User: A histidine sits on a helix just past a short, basic loop in my target, an integrase SAM-like N-terminal domain-containing protein from Oscillospiraceae. My binder is a nanobody aimed at that site.

Target: MAIPELQEEFAQYLTANYNYSHPRHMASEVFYSYRHDIGIPFEEIFRSDTSMEHAKELLIQYFERIGRKSPKGHAQVHYNDWIRFKEFLEHKSSR

Starting binder: QVQLVESGGGSVQAGGSLRLSCAASGYTSSIAFVAWFRQAPGKGDERVAVINTKKGITNYADSVKGRFTISQDNAKNTVYLQMNSLKPEDTALYYCASGSDDVRFRFFDNWGQGTQVTVSS

How do they meet?

Model: Every structure here, and every gain or loss in binding, is a computational estimate rather than a measurement. Numbering runs sequentially along each chain. The binder's CDR3 lies against that histidine, target H74, while CDR1 and CDR2 meet the target's I66 to R68 stretch. Framework R47 forms a salt bridge with target D37.

User: The first candidate is F33W/V103I/F105Y/F108L. Binder F33 rests on target I66 and R68, V103 meets target G73 and H74, and F105 and F108 only graze the surface. Does this weaken the interaction?

Model: Yes, it is predicted to weaken greatly, and no reliable pose emerges. Three side chains grow, so crowding is one possible cause.

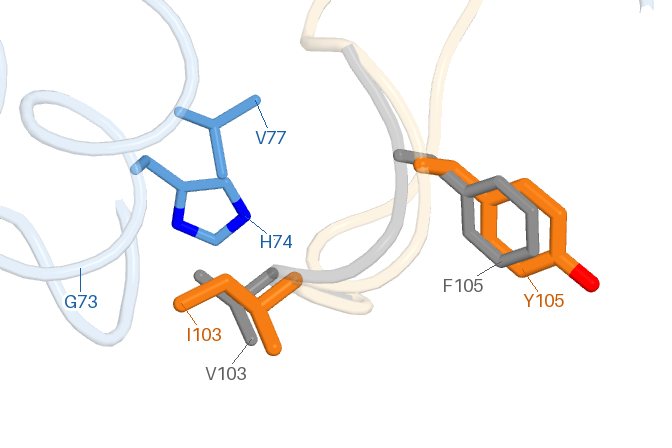
V103I and F105Y near target G73, H74 and V77, with old side chains gray, new ones orange and target residues blue. Dashes in these pictures mark polar contacts in a single prediction; a bond that most other predictions lack is treated as absent in the text.

User: In F33L/S100R/D101S/F107L, binder F33 and F107 both cover target I66 and R68, D101 hydrogen-bonds to target K69's backbone, and S100 brushes target R68. Is it worth synthesizing for tighter binding?

Model: No, it is predicted to bind worse. Its placement is uncertain, but removing an acid and adding arginine beside a basic loop may cause repulsion.

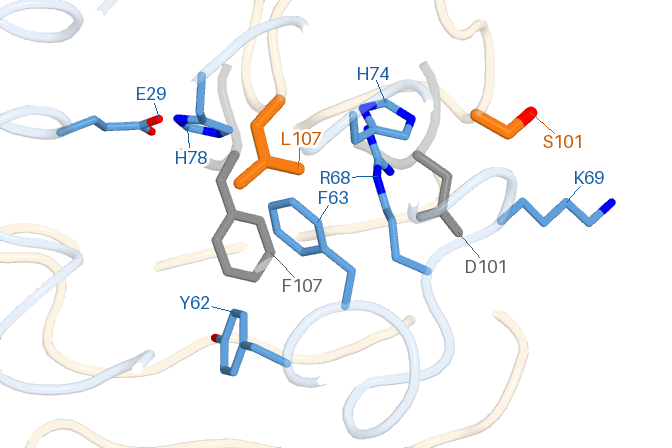
F107L and D101S with target F63, R68, K69 and H74.

User: Binder I57 leans on target I66, and F105 skims target R68 and H74. Is I57S/F105W beneficial, detrimental or neutral?

Model: Detrimental, by prediction, with no settled pose. Serine may give up useful hydrophobic contact, though the bulkier tryptophan could also be responsible.

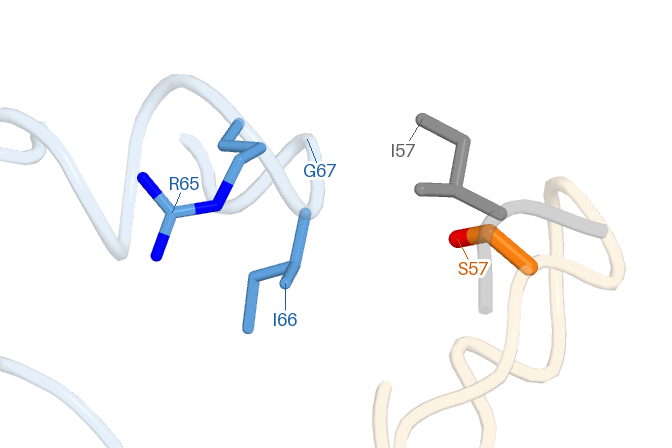
I57S beside target R65, I66 and G67.

User: F33L/V50G/N52D/S100G changes binder N52, which hydrogen-bonds to the backbone of target I66 and G67, and F33 on target I66 and R68. V50 and S100 make little contact. Does it hurt binding?

Model: Yes, predicted binding drops sharply, leaving the contacts unresolved. Aspartate cannot donate hydrogen bonds as asparagine does, and two glycines may loosen the binder.

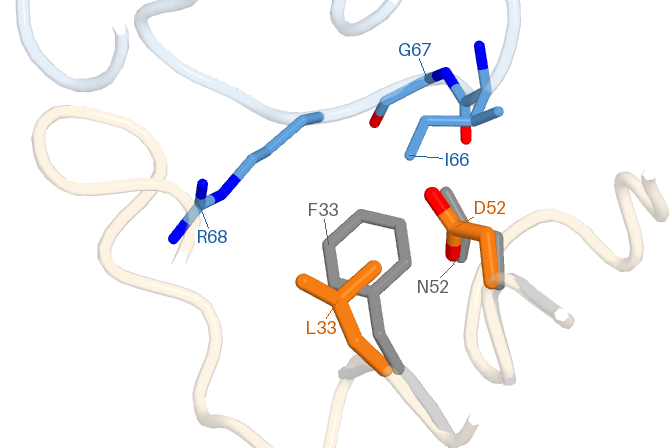
F33L and N52D overlaid on the earlier pose, near target I66, G67 and R68.

User: Binder R106 lies on target M26 and V77 and pairs with target D81, while I57 touches target I66. I57V/R106K: keep or toss?

Model: Toss; predicted binding worsens and the pose is doubtful. Both mutations are conservative, so arginine's broad charged tip or isoleucine's extra carbon may matter.

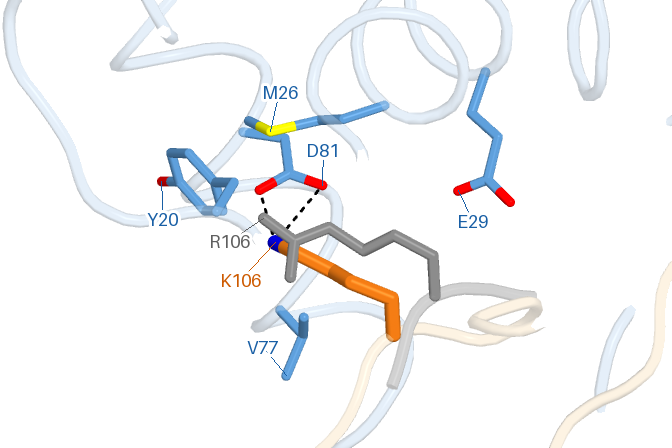
R106K among target M26, E29, V77 and D81.

User: F33D/D101Q alters the binder's ring on target I66 and R68 and its acid beside target K69. Does it weaken the interaction?

Model: Yes, heavily in the prediction, with no trustworthy pose. A charge probably suits the greasy I66 surface poorly, and glutamine cannot offset the loop's positive charge.

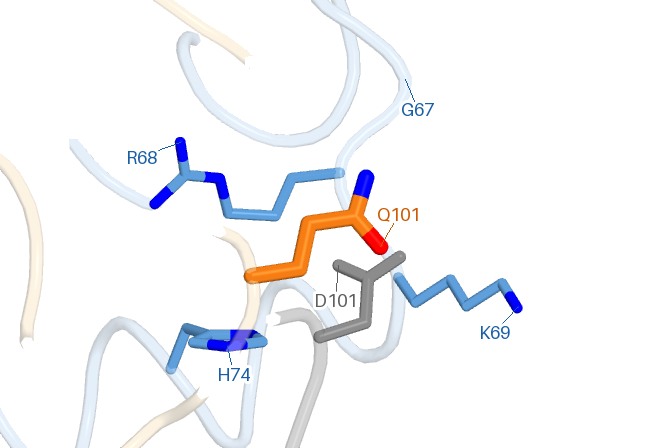
D101Q near target R68, K69 and H74.

User: Binder V103 sits against target G73 and H74, and F107 against target F63, I66 and R68. Is V103N/F107Y worth synthesizing?

Model: Yes, likely so: predicted binding improves greatly, and it becomes the running best. N103 hydrogen-bonds to the backbone of target S70 and H74. Y107 packs against target Y62 and F63, bonds to Y62 and reaches H74 through its own backbone. Binder K55 also gains a bond to target G67's backbone. The added polar groups seem to find partners while preserving packing, though neither mutation can take sole credit.

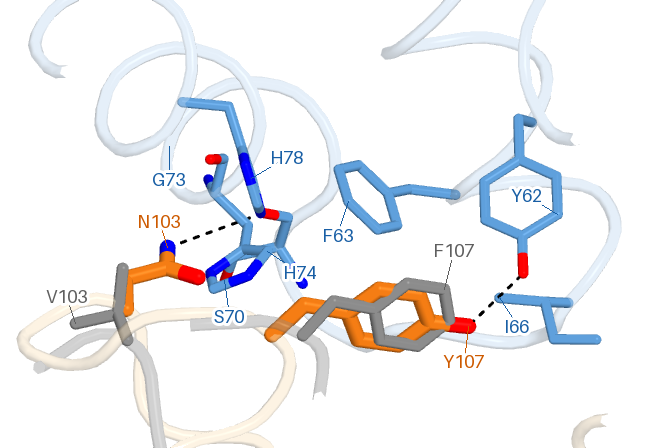
F107Y and V103N with target Y62, F63, S70 and H74.

User: On that background, F33L/F105G/R106P/Y107P replaces binder Y107 at target Y62 and F63, and R106, now on target Y20, M26 and D81. F33 covers target I66 and R68, and F105 is peripheral. Which label fits?

Model: Strongly detrimental, as modelled, and no pose is convincing. The D81 salt bridge cannot form, and glycine followed by two prolines may reshape CDR3.

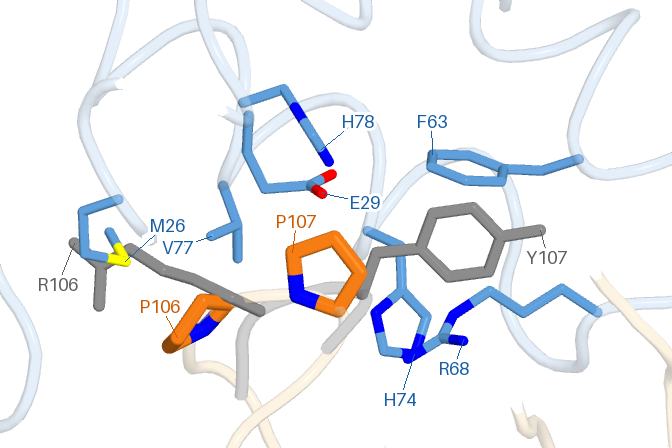
Y107P and R106P near target M26, F63, H74 and V77.

User: N52S/R106L changes the binder's links to the backbone of target I66 and G67 and to target D81. Does it hurt binding?

Model: Yes, the predicted loss is large, with no clear pose. Serine may be too short to reach that backbone, and leucine cannot pair with an acid.

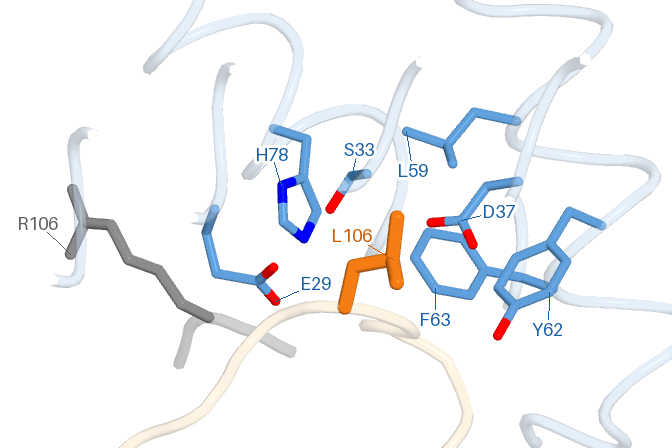
R106L overlaid on the earlier pose, with target E29, Y62, F63 and H78.

User: Binder F33 covers target I66 and R68, and T58 hardly meets I66. F33V/T58N: keep or toss?

Model: Toss; computed binding is much worse and the arrangement unresolved. Valine may be too small here, or T58 may support CDR2 in a way the contacts don't show.

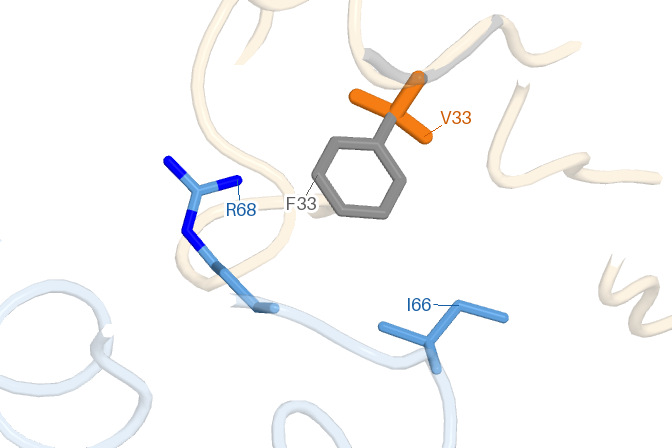
F33V overlaid on the earlier pose, beside target I66 and R68.

User: F33A/N52S/D102P/R106L changes binder F33 and N52 along target I66 to R68, R106 at target D81, and the lightly engaged D102. Does it weaken the interaction?

Model: Yes, predicted binding falls steeply, without a dependable pose. It includes the unfavorable N52S/R106L pair, so it says little about the alanine or proline.

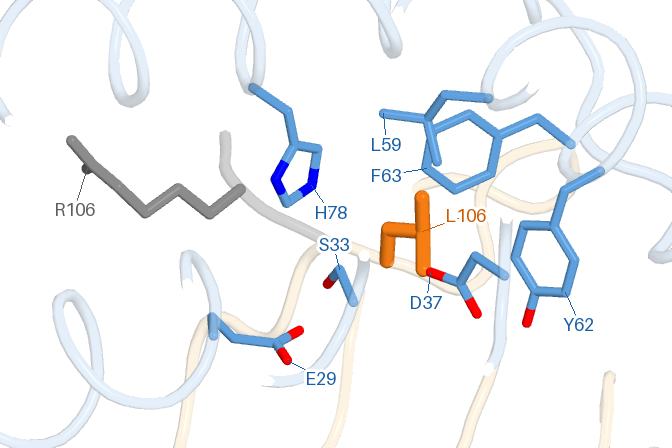
R106L overlaid on the earlier pose, near target E29, Y62 and F63.

User: In F33I/N103D/Y107P/F108L, binder F33 touches target I66 and R68, N103 bonds to target S70 and H74, Y107 meets target Y62 and F63, and F108 grazes target E29. Is it worth synthesizing?

Model: Yes, probably: predicted binding improves, making this the running best. P107 nestles among target F63, H74, V77 and H78, with a backbone bond to target R68. D103 hydrogen-bonds to target S70, I33 rests on R68, and L108 stays marginal.

Binder R106 trades target Y20 for V77 and adds a salt bridge to target E29, while D101 loses its salt bridge to R68 and its bond to target K69. Proline's compact ring may let CDR3 settle against the helix, although the four mutations share the result. Y107P also appears in an earlier losing candidate, so its neighbors seem to matter.

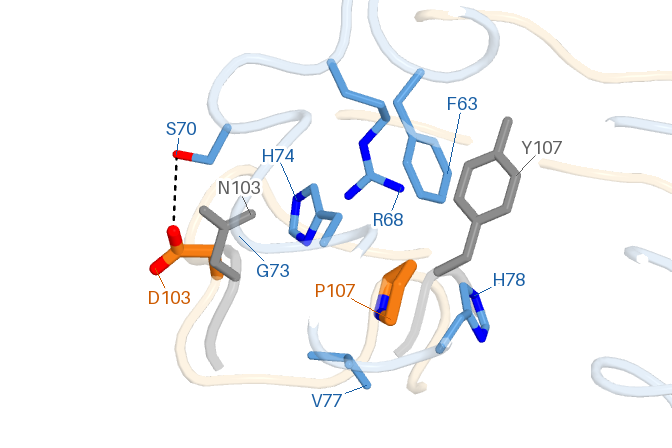
Y107P and N103D with target F63, S70, H74, V77 and H78.

User: Now binder I33 touches target R68, and R106 bridges target E29 and D81. What is the label for I33G/R106E?

Model: Severely detrimental in the prediction, with no credible pose. Glutamate between two acids probably repels both, and glycine offers no side chain to pack.

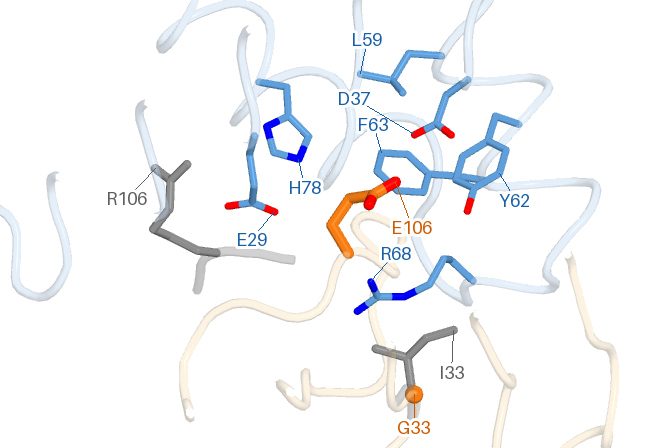
R106E and I33G overlaid on the earlier pose, with target E29, F63 and R68.

User: K55G/I57T/D102N/R106S changes binder K55, bonded to target G67's backbone, I57 on target I66, D102 at the edge of target H74, and R106 between the acids. Does it hurt binding?

Model: Yes, badly, by prediction, and its position is unclear. Losing both salt bridges while thinning CDR2's contacts probably removes support in two places.

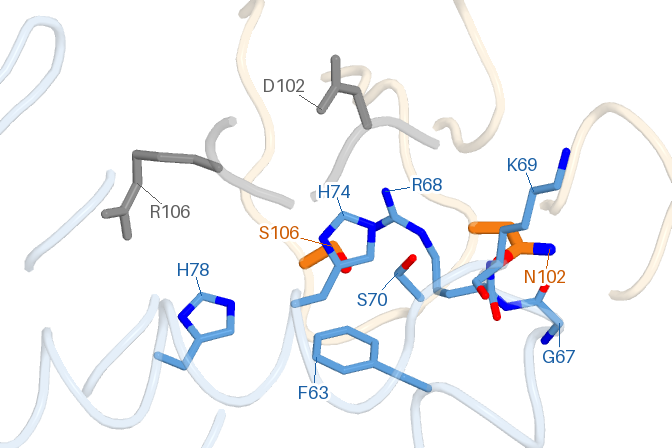
R106S and D102N overlaid on the earlier pose, near target F63, R68 and H74.

User: Binder D103 bonds to target S70, and R106 pairs with target E29 and D81. D103N/R106F: keep or toss?

Model: Toss; predicted binding is far poorer, with no firm pose. Asparagine serves at 103 in an earlier running best, so suspicion falls mainly on the uncharged ring at 106.

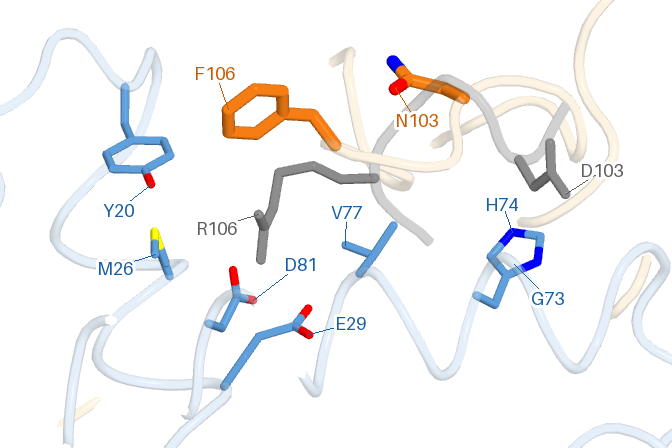
R106F and D103N with target E29, H74, V77 and D81.

User: In V50I/N52I/N59T/D101L, binder N52 bonds to the backbone of target I66 and G67, N59 touches I66, V50 barely reaches it, and D101 lies on target K69. Does this weaken the interaction?

Model: Yes, the modelled interaction is much weaker and the pose unreliable. Hydrophobic side chains at 52 and 101 probably suit the exposed backbone and lysine poorly.

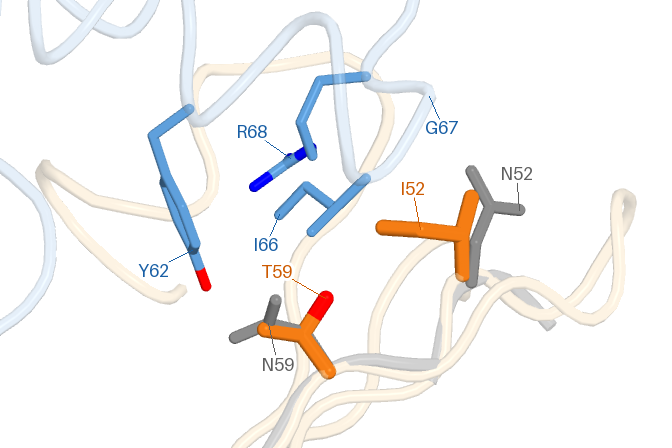
N52I and N59T overlaid on the earlier pose, near target Y62, I66 and G67.

User: D102E/F105G/R106S/P107F replaces binder P107 against target F63, H74, V77 and H78, R106 between the acids, and two fringe residues. Is it worth synthesizing?

Model: No, it is expected to bind far worse, and no pose stands out. Phenylalanine fits at 107 in the starting design, so the lost salt bridges or a floppier loop seem likelier causes.

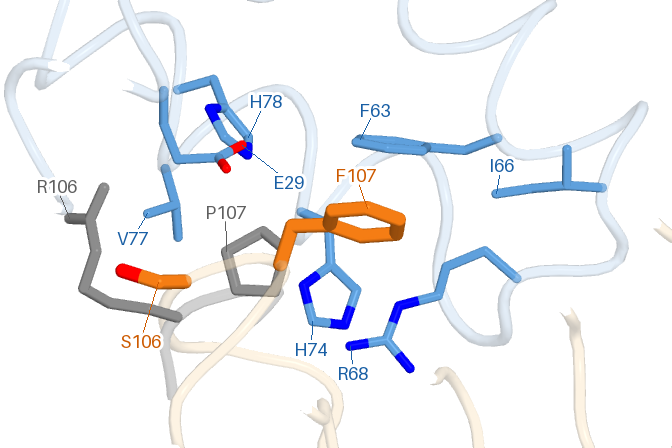
P107F and R106S with target E29, F63, H74 and V77.

User: Binder N52 and K55 both hydrogen-bond to target G67's backbone, and N52 also to I66's. Is N52G/K55G beneficial, detrimental or neutral?

Model: Predicted to be highly detrimental, with no secure placement. Glycines have no side chains to make those bonds and may leave CDR2 too flexible.

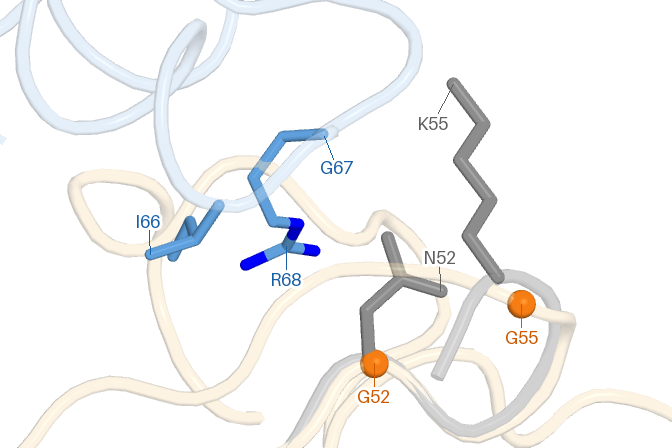
N52G and K55G overlaid on the earlier pose, beside target I66, G67 and R68.

User: Which design is best overall?

Model: The one carrying F33I/V103D/F107P/F108L relative to the start. Its predicted binding is far better, and its interface is modelled with confidence.

Final binder: QVQLVESGGGSVQAGGSLRLSCAASGYTSSIAIVAWFRQAPGKGDERVAVINTKKGITNYADSVKGRFTISQDNAKNTVYLQMNSLKPEDTALYYCASGSDDDRFRPLDNWGQGTQVTVSS

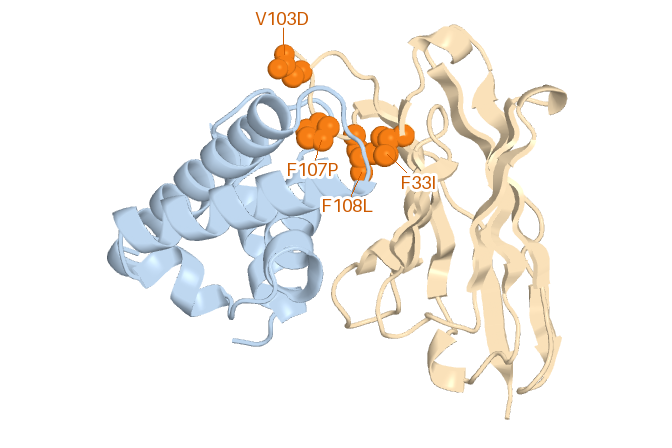
The whole final complex, with the target pale blue, the binder pale orange and side chains that differ from the start as orange spheres.

User: What does this target want from a binder?

Model: The predictions favor arginine at binder 106, between target E29 and D81, and asparagine at 52, facing the backbone of target I66 and G67. Every candidate replacing either fares worse, though always alongside other mutations.

They also favor a small polar residue at 103, aspartate or asparagine, to bond with target S70. Position 107 needs a ring against target F63: proline in the best design, tyrosine in its predecessor. A sizeable hydrophobic residue, isoleucine or phenylalanine, suits 33 beside target R68.

Around these, the best design keeps K55 bonded to target G67, I57 and N59 on target I66, and D101 on target K69. Its framework contributes too, with D45 and R47 pairing with target R24 and D37, and Y95 and W111 resting on target H25.

The predictions argue against an acidic or uncharged residue at 106, very small side chains at 33, extra positive charge beside target R68 and K69, and glycines in place of CDR2's hydrogen-bonding residues.